Fitting a minibinder to a charged site on a GIY-YIG protein

A protein surface that mixes charges, aromatic rings and exposed backbone is awkward to grip. Its polar groups are already comfortable in water, so a binder has to replace the partners it displaces while also covering the greasy patches. Our target, a GIY-YIG domain-containing protein from Maribacter, presents such a surface. All structures and binding effects here come from computation, not from experiment.

The target sequence: MKIFHLNINDSLLQSVKEISNPWACYVLYQNTPISRLGGIDSKGILYIGKADNLYNRVASLQKSVLKNCNNNYKVKIGGHQSLSKKVFRIQRFLDVSNMTIKIVVLPTYESILYTESYLLEDYVNQFGELPPLNGQYGNYEFNDAKQYLETHKIKLEI

The starting binder, 66 residues forming two helices joined by a loop: QSSAEFAAEKAQIEARLAVLQKLRNELFERDELGEEYDKLEAEIDRLKQRLVKVKHAEAAHQAQQQ

Folding the sequences together gives this model.
């Protein structure tokens, strides 16, 4: 299992291009803590997602983030549509300078389903709500996702 | 459900995925990452999730046959 920590900048896609495996889960961070219903998220987790084509998904994600962070007027939403809409709506509350992305490369499409569900449910268990840019829960409940990760020896560091 | 029925459903899903993935790749190459692209991504994801479910049901059926 390979884990990458990358800055959201003009070099991001070049760095991701060298990752050959298409399946990953990713976590988008801001550089400052986030207040949540259940306490302070000191890691600043903005969004948890999955990719079945990693390069394409990161390209779409970066377009959504950069497009909305750099626009001073109403913007036609492009890239990752639901993320773009959320960023546009709440960007005044985000610290979008120096954002980073953690990419967890995984062996199969099935593993990204369970891993995304685990990450989302674990976040909700800690903080009482999804990360601020997420709109939906994952496909599996926490105990099912946790058991899958244990059975397949998937060890996460988020 | 029989082994032939599981194989047929998997093949049908895989054939549709091939068509949709080609369309998604064409939109990506043209930098058309808007609503149509998102709809293709959502449908591809739904079909891949369905494929996982079919494979799980097939495995359960095989275990019952001893």
């Amino acid at each position: 299992m390979k884990i990458f920590h990358l800055n959201i900048n003009d070099s991001l896609l070049q760095s991701v291009k060298e990752i050959s495996n298409p399946w990953a889960c990713y976590v988008l961070y801001q550089n400052t803590p986030i207040s949540r219903l259940g306490g302070i998220d000191s890691k600043g987790i903005l969004y948890i997602g999955k990719a079945d084509n990693l390069y394409n998904r990161v390209a779409s994600l970066q377009k959504s983030v950069l497009k909305n962070c750099n626009n001073n007027y109403k913007v036609k939403i492009g890239g990752h549509q639901s993320l773009s809409k959320k960023v546009f709506r709440i960007q005044r509350f985000l610290d979008v300078s120096n954002m980073t992305i953690k990419i967890v490369v995984l062996p199969t499409y099935e593993s990204i389903l369970y891993t995304e569900s685990y990450l989302l449910e674990d976040y909700v268990n800690q903080f009482g709500e999804l990360p601020p840019l997420n709109g939906q829960y994952g496909n599996y409940e926490f105990n099912d996702a946790k058991q899958y990760l244990e059975t397949h020896k998937i060890k996460l560091e988020i | 459900q029989s082994s032939a029925e599981f194989a047929a459903e998997k093949a049908q899903i895989e054939a549709r995925l091939a068509v949709l993935q080609k369309l998604r790749n064409e939109l990506f190459e043209r930098d058309e990452l808007g609503e149509e692209y998102d709809k293709l991504e959502a449908e591809i994801d739904r079909l891949k999730q369905r494929l996982v479910k079919v494979k799980h049901a097939e495995a359960a059926h095989q275990a019952q046959q001893q």

Each trial mutates the template, meaning the best design so far, and is compared with it. Mutated residues always belong to the binder, and the partners they touch belong to the target.

Trial 1 is Phe28Leu + Asp38Glu. Phe28, in the first helix, rests against the target's Tyr55, Asn56 and Ala59, while Asp38, in the second, hydrogen-bonds to the backbone of Gln81. The pair is predicted to be damaging. Glu38 reaches the target's Arg57, Ser60 and His80, but Leu28 touches only Asn56, and the binder's Arg24 and Glu41 lose their salt bridges. The gains probably cannot repay those losses.

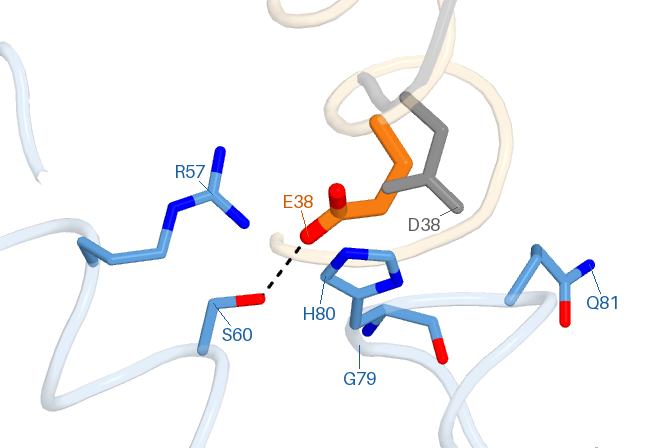
Asp38Glu near the target's Arg57, Ser60, His80 and Gln81, with the old side chain gray, the new one orange and target residues blue. Throughout, dashed lines are the polar contacts of just the one model drawn; the discussion ignores those that don't recur across predictions.

Trial 2 combines Val19Ala + Tyr37Asp. Val19, in the first helix, has no lasting partner, and Tyr37, in the second, only grazes the target's Asn56. By the model, the variant is much less likely to bind, and it has no reliable placement. Direct contacts do not explain this; perhaps the mutations disturb the binder's own fold.

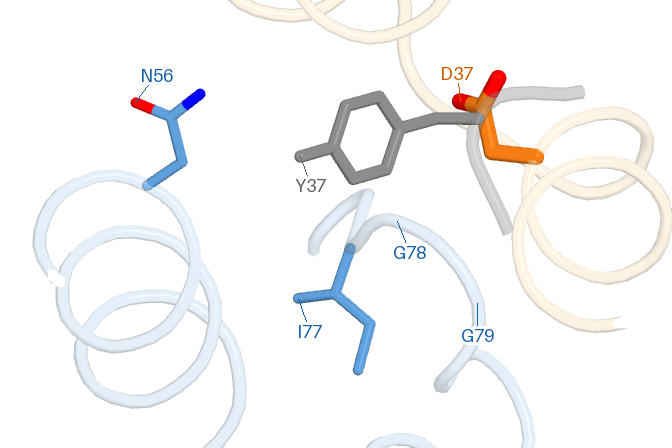
Tyr37Asp, with the target's Asn56, Ile77, Gly78 and Gly79.

Trial 3 makes Leu27Asn + Glu35Asp. Leu27, in the first helix, does not engage the target, and Glu35, early in the second, brushes its Gln81. Together they are predicted to be advantageous, and both enter the template. Asn27 remains unengaged and Asp35 still brushes Gln81, so the contacts leave the gain unexplained.

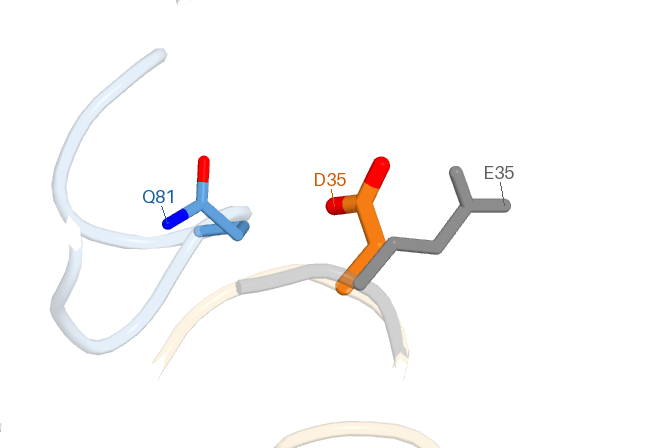
Glu35Asp beside the target's Gln81.

Trial 4 is Leu33Ile + Asp38Ser. Leu33, in the loop, leans on the target's Lys63 and makes a backbone-to-backbone hydrogen bond with Gly79. Asp38 sits against His80 and Gln81, bonding to the latter's backbone. The model finds this design less likely to bind. Both new residues hydrogen-bond to Gly79, but their former partners are lost, suggesting that the original side chains fit better.

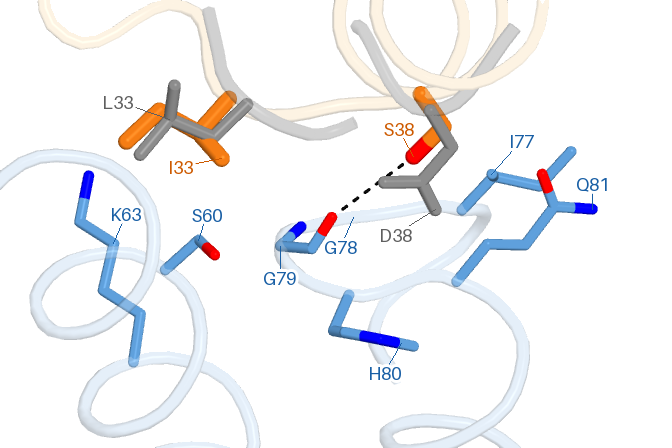
Leu33Ile + Asp38Ser among the target's Lys63, Gly79, His80 and Gln81.

Trial 5 puts Asp45Phe + Gln49Arg in the second helix. Asp45 forms a salt bridge with the target's Lys50 and hydrogen-bonds to Tyr109, while Gln49 lies against Tyr109 and Leu113. The change is predicted to be severely damaging. No dependable complex emerges, plausibly because it removes the acid paired with Lys50 and adds a positive charge nearby.

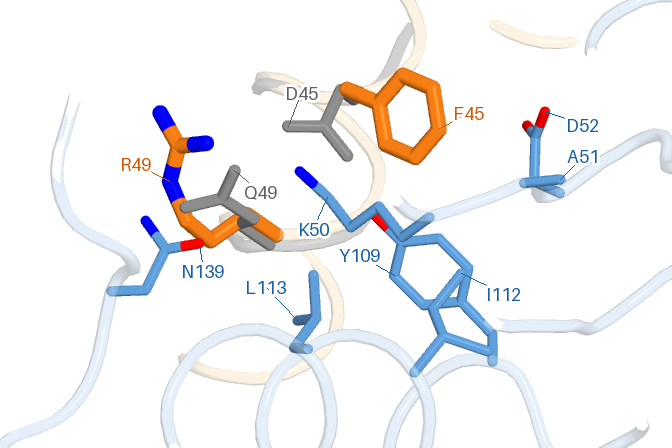
Asp45Phe + Gln49Arg, with the target's Lys50, Tyr109 and Leu113.

Trial 6 is His56Glu alone. This second-helix histidine hydrogen-bonds to the target's Glu110. The mutant is far less likely to bind, by the model. Glu56 finds hydrogen bonds to the target's Tyr114 and Tyr140 but brings a negative charge close to Glu110. In this template, the repulsion may outweigh the new bonds.

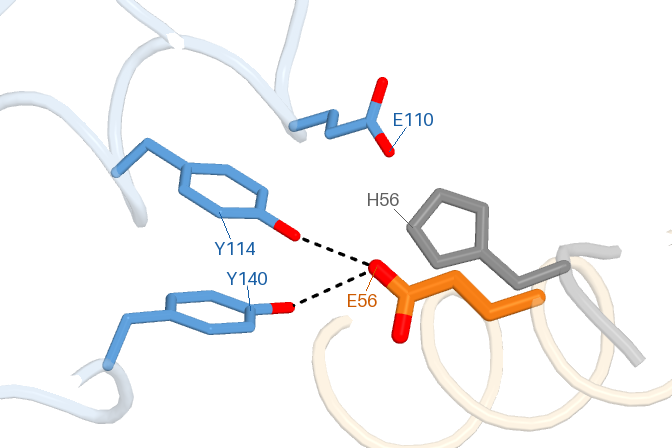
His56Glu among the target's Glu110, Tyr114 and Tyr140.

Trial 7 brings Arg24Lys + Asp31Thr. Both original residues form salt bridges, Arg24 from the first helix to the target's Asp52, and Asp31 from the loop to its Lys63. The pair is predicted to be very damaging. Neither replacement holds a partner. Lysine keeps the charge but may lack the reach of arginine.

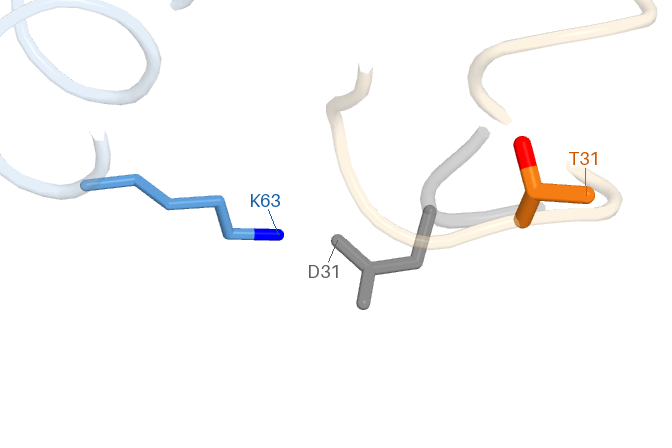
Asp31Thr beside the target's Lys63.

Trial 8, Arg24Lys + Leu33Arg, changes that same arginine along with the leucine that meets the target's Lys63 and Gly79. By the model, binding becomes much less likely. Lys24 again misses Asp52. Arg33 hydrogen-bonds to the target's Ser60 but places a positive charge beside Lys63, which loses its bridge to the binder's Asp31. Both mutations could be costly.

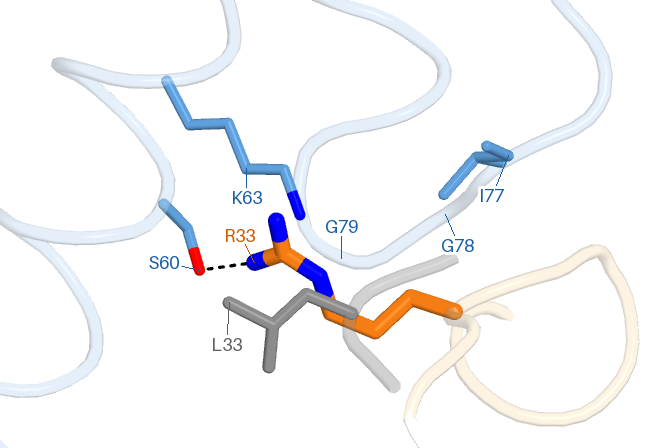
Leu33Arg near the target's Ser60, Lys63 and Gly79.

Trial 9 is Lys48Arg + His56Glu. Lys48, in the second helix, forms a salt bridge with the target's Asp52 and rests on Tyr109, while His56 bonds to Glu110. This combination is predicted to be advantageous and becomes the template. Arg48 keeps the bridge and lies against Trp23, Asp52 and Tyr109. Glu56 bonds to Tyr114, still close to Glu110. Since His56Glu alone hurt the same template, the arginine makes the difference, probably because its flat, charged tip suits an acid flanked by aromatic rings.

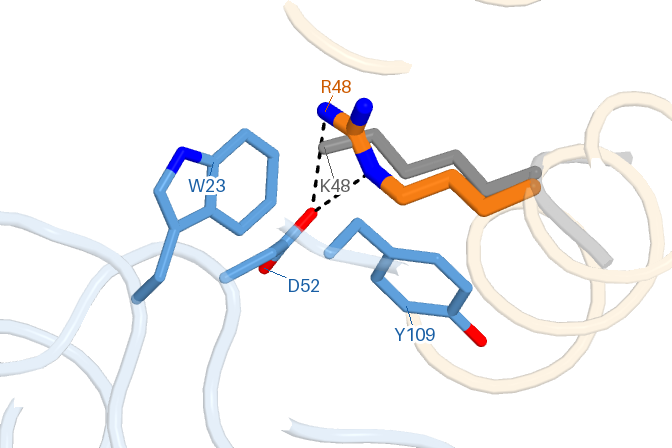
Lys48Arg among the target's Trp23, Asp52 and Tyr109.

Trial 10 makes Arg24Gln + Asp35Ser. Arg24 pairs with the target's Asp52, and Asp35 skims Gln81. The result is far less likely to bind, according to the model. Ser35 skims Gln81 too, but neutral Gln24 has no steady partner, and the binder's Arg48 slips off Trp23. The missing salt bridge is the likeliest cause.

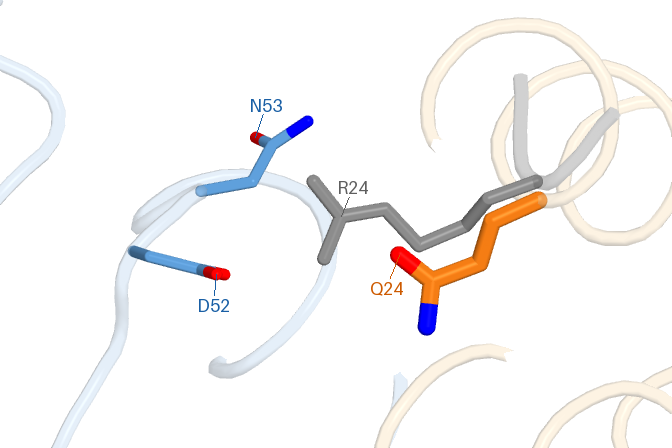
Arg24Gln, with the target's Asp52 and Asn53.

Trial 11 is Gln49Ile, replacing a polar side chain that lies on the target's Tyr109 and Leu113. The model finds it more likely to bind, so it joins the template. Ile49 nestles against Leu113 and Asn139, and the binder's Glu56 gains a hydrogen bond to Tyr140. A hydrophobic side chain is probably a better neighbor for the target's leucine.

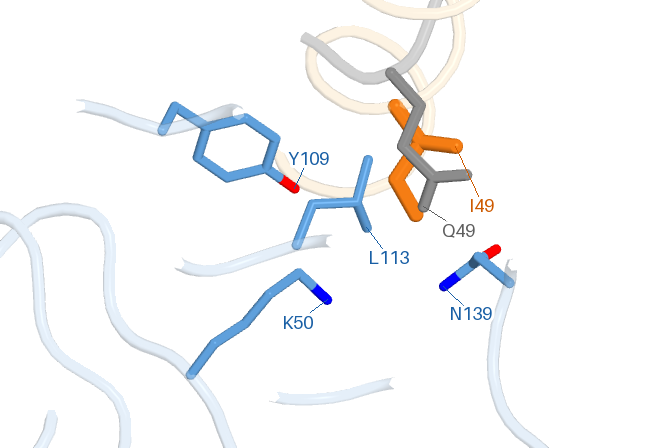
Gln49Ile near the target's Tyr109, Leu113 and Asn139.

Trial 12 combines Arg48Lys + Lys53Arg. Arg48 meets the target's Trp23, Asp52 and Tyr109. Lys53, further along the helix, bonds to the backbone of Asn139 and leans on Tyr140. The swap is predicted to be severely damaging. The salt bridge and hydrogen bond survive, but contact with Trp23 and Tyr140 goes, suggesting that shape matters here beyond charge.

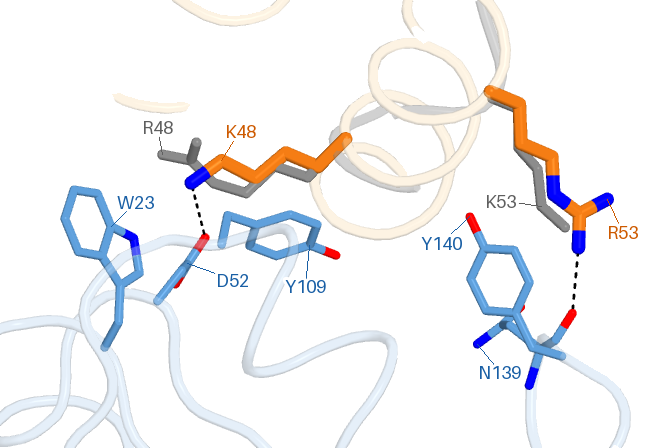
Arg48Lys + Lys53Arg, with the target's Trp23, Asp52, Asn139 and Tyr140.

Trial 13 is Arg48Gln + Val52Met. Arg48 bridges to the target's Asp52, and the binder's Val52, a turn away, covers Tyr109, Glu110 and Leu113. By the model, this variant is less likely to bind. Met52 keeps the same neighbors, while Gln48 loses Trp23 and offers Asp52 only a neutral hydrogen bond, which may explain the decline.

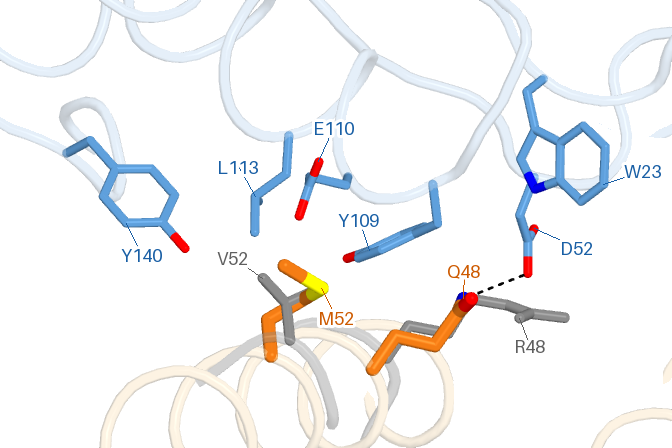
Arg48Gln + Val52Met among the target's Trp23, Asp52, Tyr109 and Leu113.

Trial 14 brings Glu41Leu + Arg48Val. Glu41, in the second helix, pairs with the target's Arg57 while sitting near the like-charged Asp52, which Arg48 holds. These mutations are predicted to be very damaging, and the binder cannot be placed with confidence. Presumably the trouble is that hydrocarbon side chains can sustain neither salt bridge.

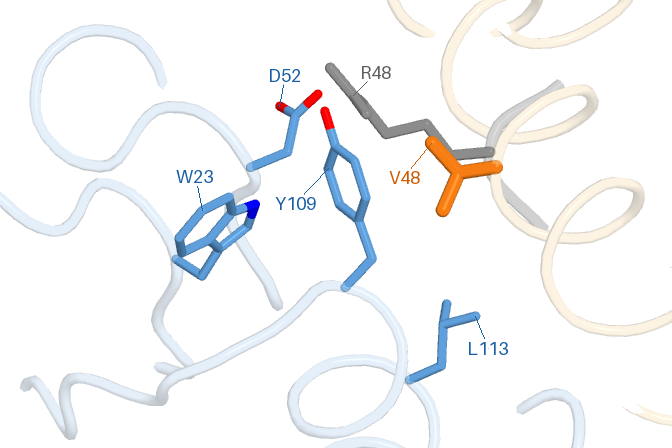
Arg48Val, with the target's Trp23, Asp52 and Tyr109.

Trial 15 makes Asp45Glu + Val52Met. Asp45 links to the target's Lys50 and Tyr109, and Val52 also touches that tyrosine. Binding is much less likely, by the model. Glu45 keeps the salt bridge, but both new residues leave Tyr109, and the binder's distant loop loses its bond to Gly79. The longer side chains may shift the whole binder.

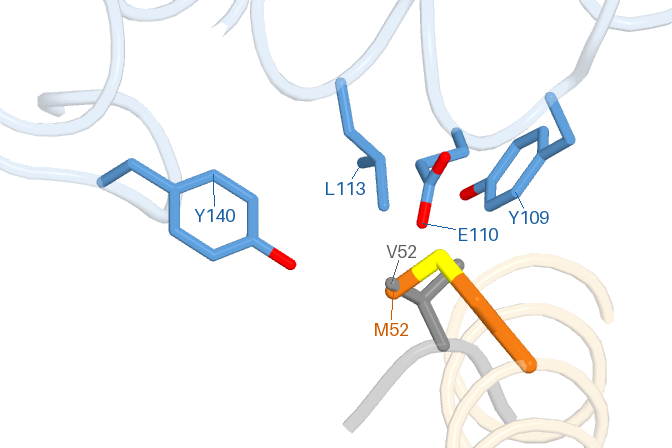
Val52Met near the target's Tyr109, Glu110 and Leu113.

Trial 16 is Tyr37Pro, at a residue that only grazes the target's Asn56. It is predicted to be strongly damaging. Pro37 has no lasting contact, the binder's Phe28 leaves Ala59, and its Leu33 loses the bond to Gly79. Proline lacks a backbone amide hydrogen and may distort the helix, or the tyrosine ring may support the fold, which would also fit trial 2.

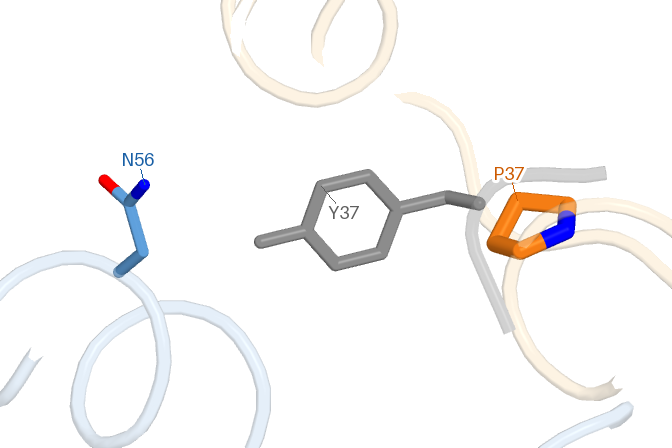
Tyr37Pro beside the target's Asn56.

Trial 17 is His61Gln, late in the second helix, where the histidine has no steady target partner. The mutation is predicted to be tolerated, with essentially no change, and the template stays as it is. Gln61 is equally unengaged, so this position probably contributes little to the interface.

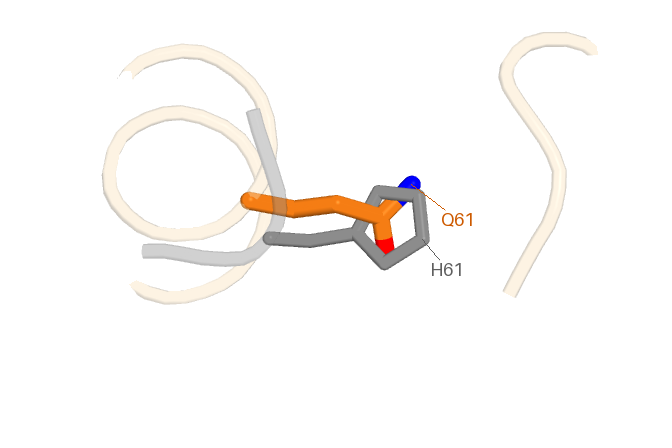
His61Gln, with no target residue near enough to show.

Trial 18 combines Leu33Pro + Asp38Glu. Leu33 meets the target's Lys63 and Gly79, and Asp38 its His80 and Gln81. The model judges the variant less likely to bind. Glu38 bonds to the backbones of His80 and Gln81, but Pro33 merely brushes Ile77 and Gly79. Losing the loop's backbone bond and packing may outweigh what the glutamate adds.

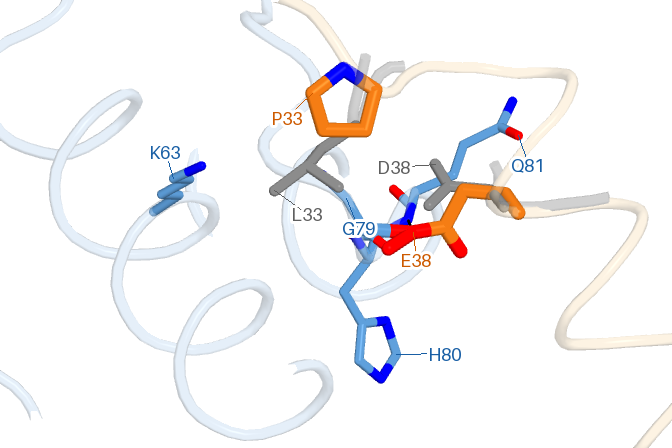
Leu33Pro + Asp38Glu among the target's Lys63, Gly79, His80 and Gln81.

Trial 19 is Tyr37Pro + Ile44Ala. These second-helix residues lightly touch the target's Asn56 and Asp52, respectively. The pair is predicted to be severely damaging. Ala44 still skims Asp52 and Pro37 is unengaged, while the binder loses its bond to Gly79 and its Lys53 leaves Tyr140. Such scattered effects suggest an altered binder shape.

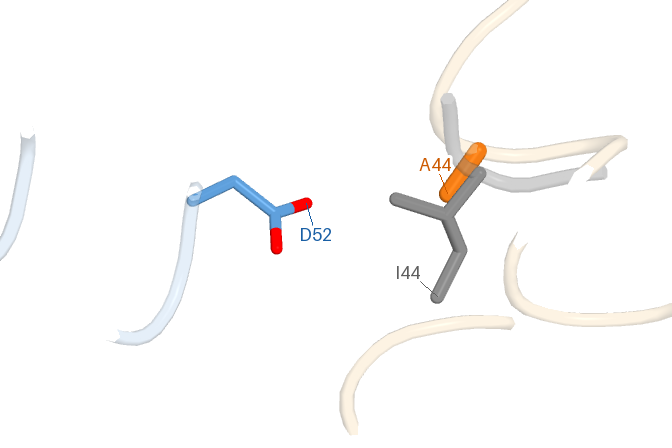
Ile44Ala beside the target's Asp52.

The best design is therefore the template from trial 11, carrying Leu27Asn + Glu35Asp + Lys48Arg + Gln49Ile + His56Glu. By the model, it is far more likely to bind than the starting design, and its interface is predicted with confidence.

Its sequence: QSSAEFAAEKAQIEARLAVLQKLRNENFERDELGDEYDKLEAEIDRLRIRLVKVKEAEAAHQAQQQ

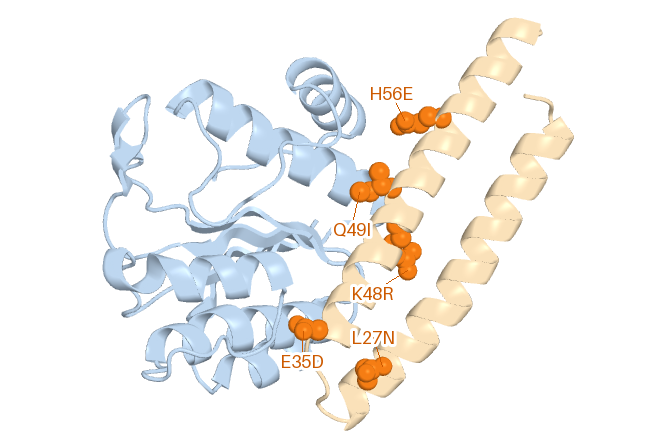
The whole final complex, with the target pale blue, the binder pale orange and the side chains that differ from the start as orange spheres.

What does this target want? The predictions favor arginines at binder positions 24 and 48, both pairing with the target's Asp52, with Arg48 also lying against Trp23 and Tyr109. Around them, the binder's acids Glu41 and Asp45 answer the target's Arg57 and Lys50. Compact hydrophobic side chains at 49 and 52 cover the target's Leu113, and an aromatic ring at 28 covers Tyr55, Asn56 and Ala59. The binder's Leu33 and Asp38 hold the target backbone at Gly79 and Gln81, while its Lys53 and Glu56 meet Tyr140, although that glutamate comes out ahead only alongside Arg48.

The predictions argue against shortening or neutralizing either arginine, replacing the paired acids with hydrophobic residues, bringing positive charge beside the target's Lys63, and putting proline in or just after the binder's loop. Many of these warnings come from paired mutations, so individual blame is uncertain. The predictions also favor keeping the binder's Tyr37, which hardly reaches the target but may hold its neighbors in place.